# Shaping a minibinder for an ABC transporter related protein

The target is an ABC transporter related protein from the archaeal family Desulfurococcaceae, possibly a single domain of it. Its binding site spans helices, loops and a stretch of strand, mixing nonpolar patches with charged and polar side chains.

Target sequence: MEIKLVDLTVKRNNTLVLSNLNVDFRGPGLVQIIGPNGAGKTTLLLAILGFVKPVKGRVLIDNVDVTSRPETLKGRIGYMPQTSELELNAPFTVWELVDCCFRLHRPWPRLFKRDSKAVRNALLRAGLTEELWHKRVSELSGGERQRVFLARTLVADPPILLLDEPLANIDPQGRALLAETLGRLSEEKLIVVTSHDPLIMVKWTKMILILNKTLYAYGPPGEVLVPEVLSKFYGLGWEWVEKGVHIYDTHR

Starting minibinder, 63 residues: MSEDKKFSREEAEELIKRFPEEDRITLSVDQSNQDPEGPDLQSYLRKMGQGLEAMEKKEKEKQ

Backbone model:
Amino acid sequence: MEIKLVDLTVKRNNTLVLSNLNVDFRGPGLVQIIGPNGAGKTTLLLAILGFVKPVKGRVLIDNVDVTSRPETLKGRIGYMPQTSELELNAPFTVWELVDCCFRLHRPWPRLFKRDSKAVRNALLRAGLTEELWHKRVSELSGGERQRVFLARTLVADPPILLLDEPLANIDPQGRALLAETLGRLSEEKLIVVTSHDPLIMVKWTKMILILNKTLYAYGPPGEVLVPEVLSKFYGLGWEWVEKGVHIYDTHR
Amino acid sequence: MSEDKKFSREEAEELIKRFPEEDRITLSVDQSNQDPEGPDLQSYLRKMGQGLEAMEKKEKEKQ
């Protein structure tokens, strides 16, 4: 399972957001995309999904050109956007939210059949115990809510997951537990996540992309998260990590 | 939004335009294969409409 970006250039509202991006995400494994706000991380995920038309360049999924053609994905990608305030305010139970998404991923065949086994498997793989399945999503903790959205991406059992800041707005314990869940799933899947802090998931991370409109660095954590690279990209910001010798502990 | 509301195609399109971009993208991945008047999409749209009403009520209460 592979995502290949070939000379990808994207504008949003006449503003250049991604420029001449050449990179190859190969699974199974966890790939983190890091960079400042406005770096193009969400736009990159949308371009891979075919919802943003590039000015030039191509997106290949397993050597199939899917550029600007989301219908060609055929359930191969599960997508988790940044947390939806709308869905959190809507009266969904956990089961209903995951079940609705599963039905939306299948063709609307006049022959469509509900597959409760796929929903059940997705919920369990996301780490949601049965007592939560019929609760309202609004009643859940931040960590539990993120697991519901993760479960929704798993229903079609895609080989590729694209997750936009999946650990955001979760307490430290919830972040550590979700990071572990993503690590286990990445043993079988290509999981591409955007994040602000790479350290929480670093022990499961195969590759890190530092993005700021262009590819700044791409490689294993040991090659990318080094003083030479971090000083050039983050300037003063990375000094806090070095100064503290404080590694974000997965137990927090 | 009424639990019995049934959206015509035009009504569904107008409601979806009010969704945040991320919700529209998720729905669009499968929408080419969905019947907008089918029962599964109708149920989802009703609950999303109720979510919009809840968010609008919260905004008015801040004023």

Nothing here is measured: all structures and outcomes are computed predictions.

The binder's second helix lies against target Phe51, Pro81 and His105, while its third runs from target Trp108 past Phe92 to Leu86 and Asn89. Each mutant carries one or more swaps and is compared with the baseline, the best design so far, from which it is made.

## Around target Leu86 and Asn89

The prediction for Phe19→Tyr/Asp30→Thr is a setback. In the baseline, binder Phe19 rests on target Leu86 from a loop, and binder Asp30, in the second helix, hydrogen-bonds to target His105. The mutant has no reliable placement on the target. Either the added ring hydroxyl or the lost carboxylate could be responsible.

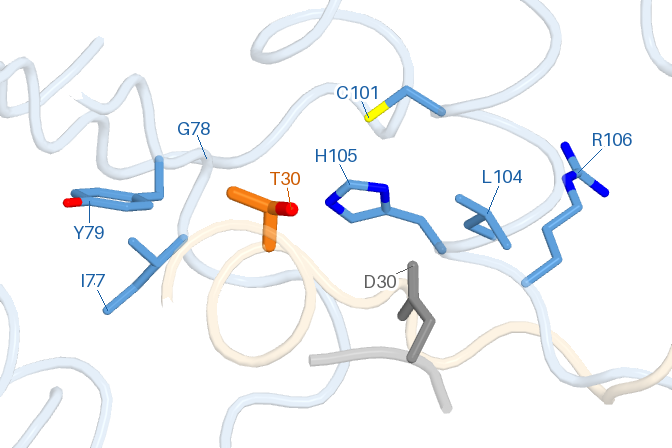
Asp30→Thr is laid onto the baseline pose near target Leu104 and His105, with the old side chain gray, the new one orange and target residues blue. Throughout, dashed lines are the polar contacts of just the one model drawn; some don't hold up in repeat predictions, and the text doesn't count them.

The Gly51→Leu mutant is expected to bind far less tightly than the baseline. Binder Gly51, in the third helix, only grazes target Leu86, Asn89 and Ala90, and with leucine no convincing complex emerges. The helix probably sits too close to the target here to admit a bulky side chain.

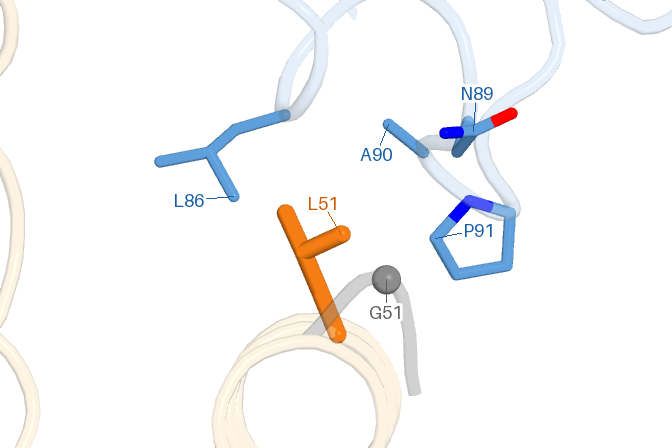
Gly51→Leu is shown beside target Leu86, Asn89, Ala90 and Pro91.

Introduced into the baseline, Pro20→Arg severely impairs predicted binding. The binder's loop proline lies against target Leu86, whereas the arginine mutant cannot be placed with confidence. A flexible, charged side chain plausibly sacrifices both nonpolar contact and loop rigidity.

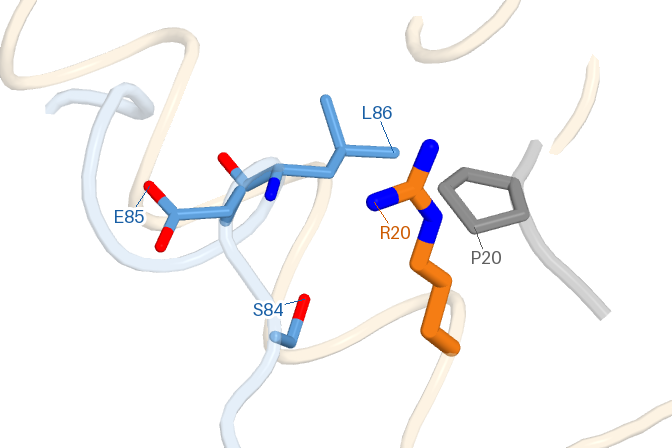
Pro20→Arg is overlaid on the baseline pose by target Ser84, Glu85 and Leu86.

Leu52→Ser likely makes a much looser binder, according to the prediction. Binder Leu52 meets the same target Leu86 from the third helix, and serine leaves the binding arrangement uncertain. A small polar group is presumably poor cover for that hydrophobic side chain.

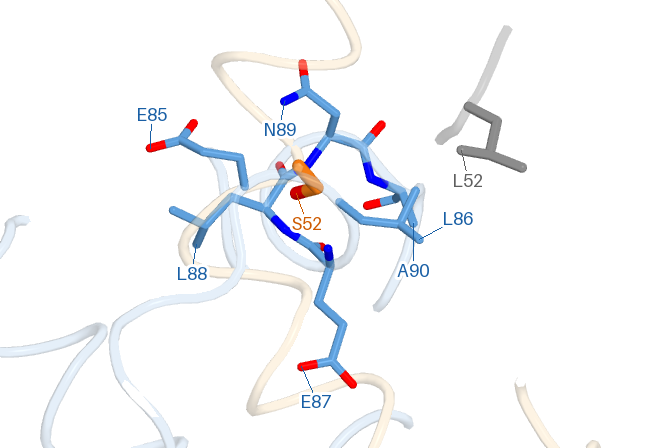
Leu52→Ser is overlaid on the baseline pose near target Leu86 and its neighbours.

The Ala54→Val mutant is set against the baseline, and its computed binding is far superior. Binder Ala54, in the third helix, hardly reaches target Asn89, while valine settles against it, suggesting that the extra methyl groups fill a gap. Farther away, binder Ile25 and Val29 gain contact with target Tyr79, and Val29 also with target Leu49. Binder Asp30 and Asn33 lose their packing against target Leu104 and Pro107, respectively, so the benefit may not be purely local. Val54 joins the baseline.

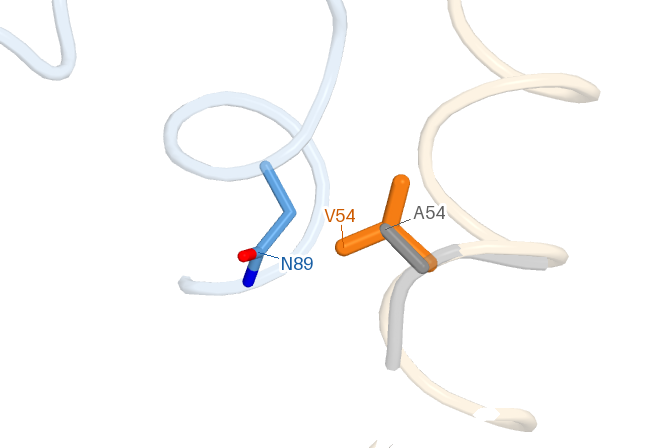
Ala54→Val is shown next to target Asn89.

## Around target Leu104 and Pro91

Against the target, Pro20→Gln/Asp23→Glu/Gln34→Glu is predicted to perform far worse than the baseline. Before the swaps, binder Pro20 and Asp23 touch target Leu86, and the binder's loop residue Gln34 hydrogen-bonds to the backbone of target Leu104 and Arg106. Afterwards there is no dependable pose. Glutamate lacks glutamine's side-chain hydrogen-bond donor, but losing the proline could matter just as much.

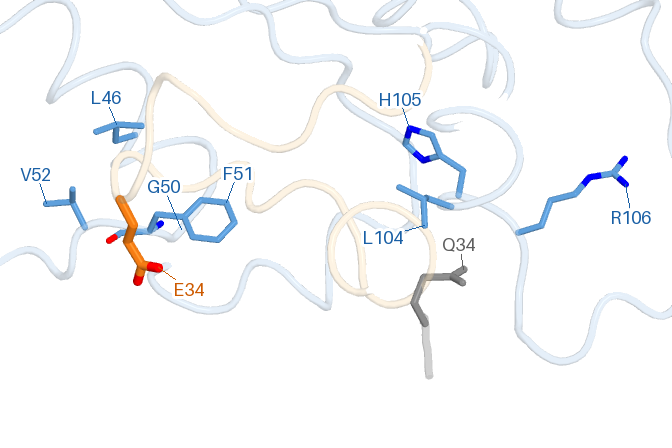
Gln34→Glu is overlaid on the baseline pose with target Leu104, His105 and Arg106.

For Gln50→Met, the computed verdict is a large setback. Binder Gln50, in the third helix, leans on target Pro91, and the mutant finds no clear docking position. Methionine would seem a reasonable partner for a proline ring, so the contacts do not explain this result.

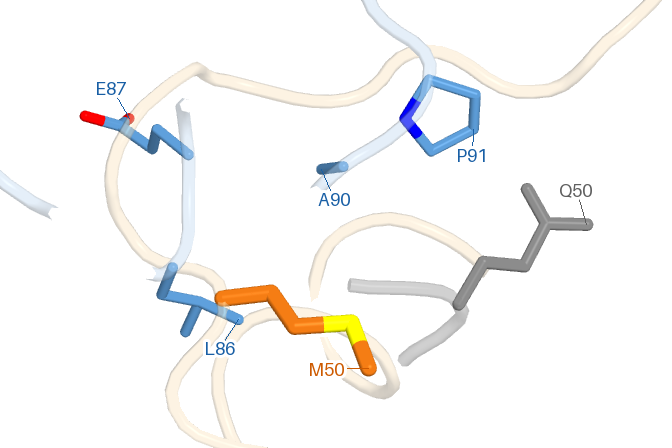
Gln50→Met is overlaid on the baseline pose near target Ala90 and Pro91.

The Gln31→Gly mutant should, as modelled, bind less tightly than the baseline. Binder Gln31, in the second helix, just brushes target Leu104, and glycine makes no lasting contact. The binder shifts, its Glu22 leaving target Pro81 and its Ile25 leaving target Leu46 and Phe51. Glycine's flexibility may let the helix move in this particular sequence.

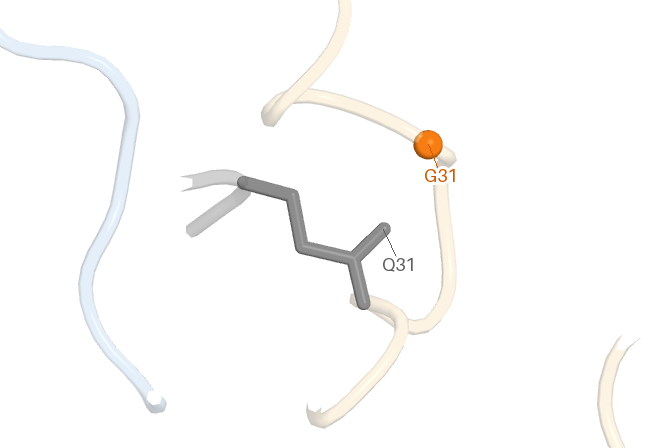
Gln31→Gly is shown with the old binder laid onto the new pose and no target residues drawn.

Placed in the baseline, Gln34→Phe/Met48→Asn sharply weakens predicted binding. Phenylalanine cannot reproduce the hydrogen bonds from binder Gln34 to the target backbone. Asparagine is a short, polar substitute for binder Met48, which nestles against target Leu86, Glu87 and Phe92. The modelled complex becomes unreliable, and either swap could be the cause.

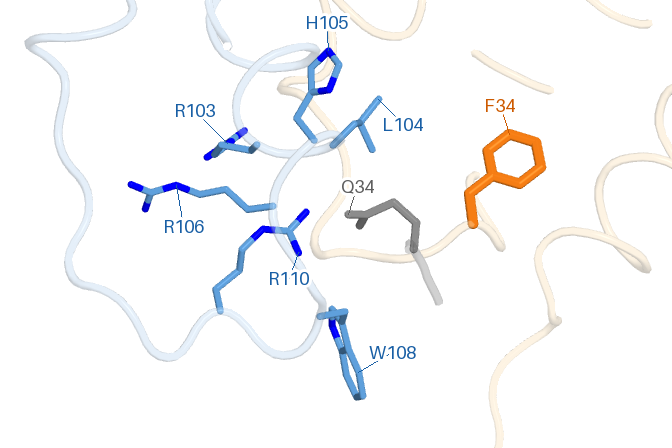
Gln34→Phe is overlaid on the baseline pose near target Arg103, Leu104 and Arg106.

Pro20→Thr/Leu41→Tyr is expected to make a much looser binder than the baseline. Binder Pro20 contacts target Leu86, and binder Leu41, in the third helix, contacts target Leu104. The mutant has no well-defined pose. Tyrosine may be too bulky, but every mutant lacking Pro20 fares badly, so the blame cannot be assigned.

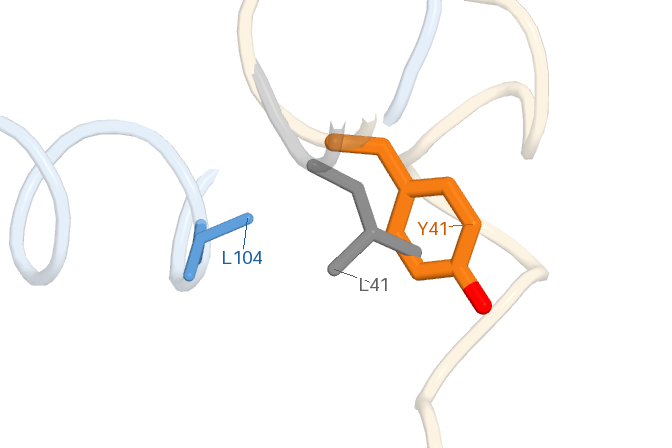
Leu41→Tyr is overlaid on the baseline pose beside target Leu104.

When Gln31→Gly/Leu41→Met is set against the baseline, its predicted binding is superior. Binder Met41 keeps leucine's contact with target Leu104, which binder Gly31 skims as glutamine does. Binder Tyr44 loses its hydrogen bond to target Glu87. Since Gln31→Gly alone is harmful, methionine appears to make the difference in this pairing, perhaps through more adaptable packing, although the contacts show no obvious gain. Both swaps are carried forward.

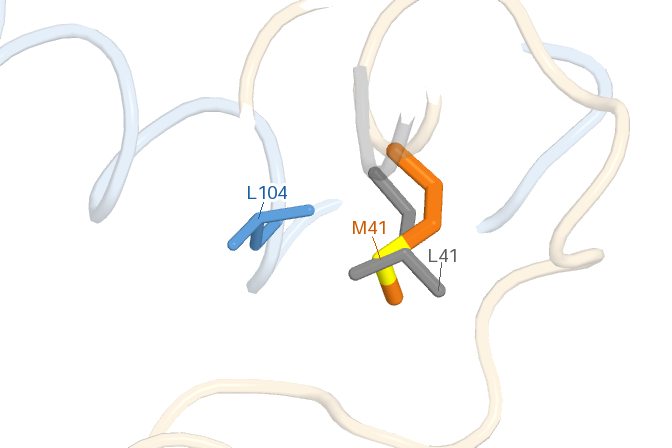
Leu41→Met is shown beside target Leu104.

## Along the binder's second helix

Against the target, Asp23→Ser/Ser28→Met/Lys58→Gln performs better than the baseline in the prediction. Binder Asp23 hydrogen-bonds to target Ser84 but holds its negative charge near target Glu87. Serine hydrogen-bonds to Glu87 instead, plausibly turning repulsion into attraction. Binder Met28 keeps the contact with target Phe51 and offers the ring more nonpolar surface. Meanwhile, binder Gln58 gives up lysine's hydrogen bond to target Asn89, and binder Tyr44 parts from target Cys100. No swap can be credited individually, and all three enter the baseline.

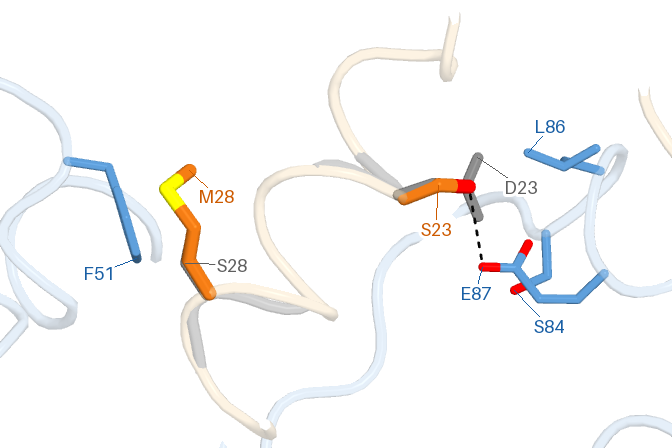
Asp23→Ser and Ser28→Met are shown with target Phe51, Ser84, Leu86 and Glu87.

In sum, Thr26→Val is predicted to be a neutral change. Binder Thr26 lies at the edge of contact with target Tyr79, Pro81 and Arg152, and the similarly shaped valine fits against the first two. The added packing brings no clear advantage, so threonine stays.

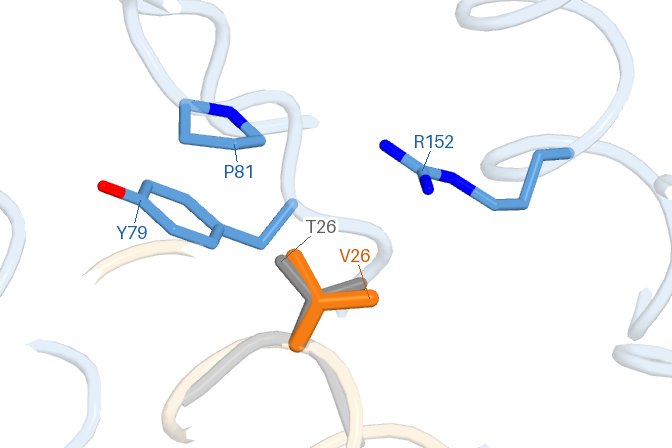
Thr26→Val is shown among target Tyr79, Pro81 and Arg152.

The Thr26→Val/Ser43→Phe/Gln50→Met mutant is expected to bind far less tightly than the baseline. Binder Ser43 has no consistent target contact to lose, whereas binder Gln50 rests on target Pro91. The mutant yields no trustworthy complex. With Thr26→Val neutral alone and Gln50→Met damaging on an earlier baseline, methionine is the leading suspect, though phenylalanine may contribute.

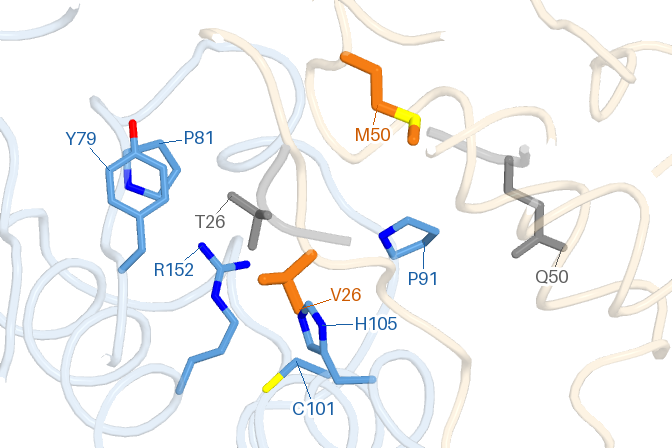
Thr26→Val and Gln50→Met are shown with target Tyr79, Pro81 and Pro91.

## Around target His105

Swapped into the baseline, Asp30→Asn/Ser32→Gly leaves predicted binding essentially unaltered. Binder Asp30 touches target Cys101 and hydrogen-bonds to target His105, while asparagine turns to target Tyr79 and bonds to its backbone. Binder Gly32 comes faintly within reach of target Leu104 and His105. Binder Gly31 gains a backbone hydrogen bond with that histidine, and binder Thr26 packs against target Arg152. Gains and losses seem to cancel, and the baseline stands.

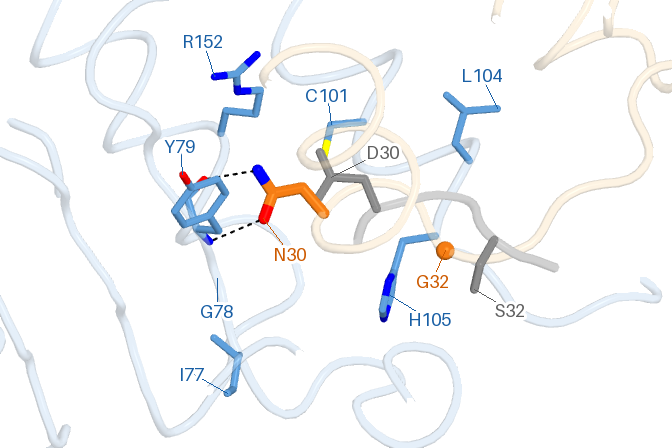
Asp30→Asn and Ser32→Gly are shown near target Tyr79, Cys101, Leu104 and His105.

Asp30→Asn/Pro36→Leu likely makes the binder neither tighter nor looser, as computed. Here binder Asn30 stays against target Cys101 and holds target His105 through backbone hydrogen bonds, suggesting that the negative charge is dispensable. Neither proline nor leucine at binder loop position 36 engages the target consistently. These swaps are not kept.

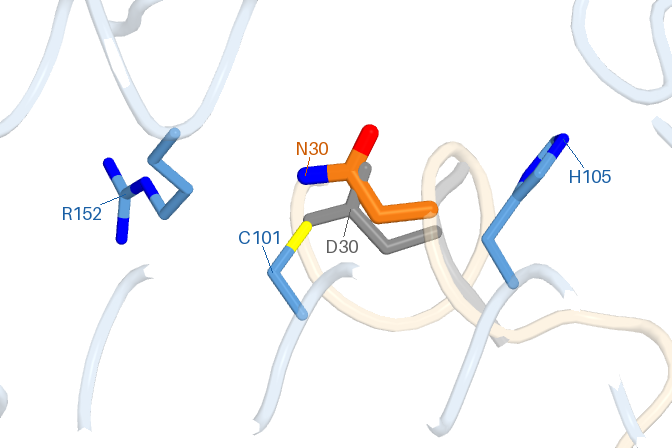
Asp30→Asn is shown with target Cys101, His105 and Arg152.

## The whole interface

The best design carries Asp23→Ser/Ser28→Met/Gln31→Gly/Leu41→Met/Ala54→Val/Lys58→Gln. It is predicted to bind far better than the start, with a confidently modelled interface.

Its sequence: MSEDKKFSREEAEELIKRFPEESRITLMVDGSNQDPEGPDMQSYLRKMGQGLEVMEKQEKEKQ

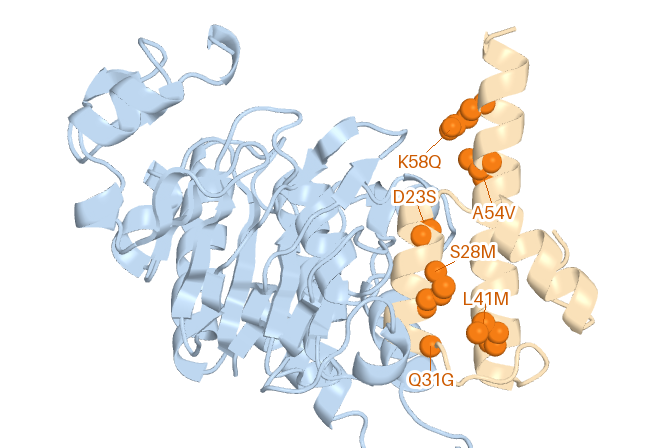
The final complex shows the target in pale blue and the binder in pale orange, with side chains that differ from the start as orange spheres.

The predictions favor nonpolar cover for target Leu86, supplied by binder Phe19, Pro20, Met48, Leu52 and Met55. Nearby, they favor a tiny glycine at binder position 51 and valine at 54 against target Asn89, the only swap shown to help on its own. Binder Ile25, Met28 and Val29 form another hydrophobic patch around target Phe51, while binder Met41 and Tyr44 cover target Leu104. Binder Gly31 is supported only alongside Met41.

Among polar positions, the favored design has an uncharged hydrogen-bond donor at binder position 23 facing target Glu87. It retains binder Gln34 for the target backbone, binder Lys47 for target Glu96 and binder Gln50 beside target Pro91, while binder position 30 accepts aspartate or asparagine. The predictions argue against replacing binder Pro20, adding bulk at 51, putting a small polar residue at 52 or using methionine at 50, and, more tentatively, against a negative charge next to target Glu87.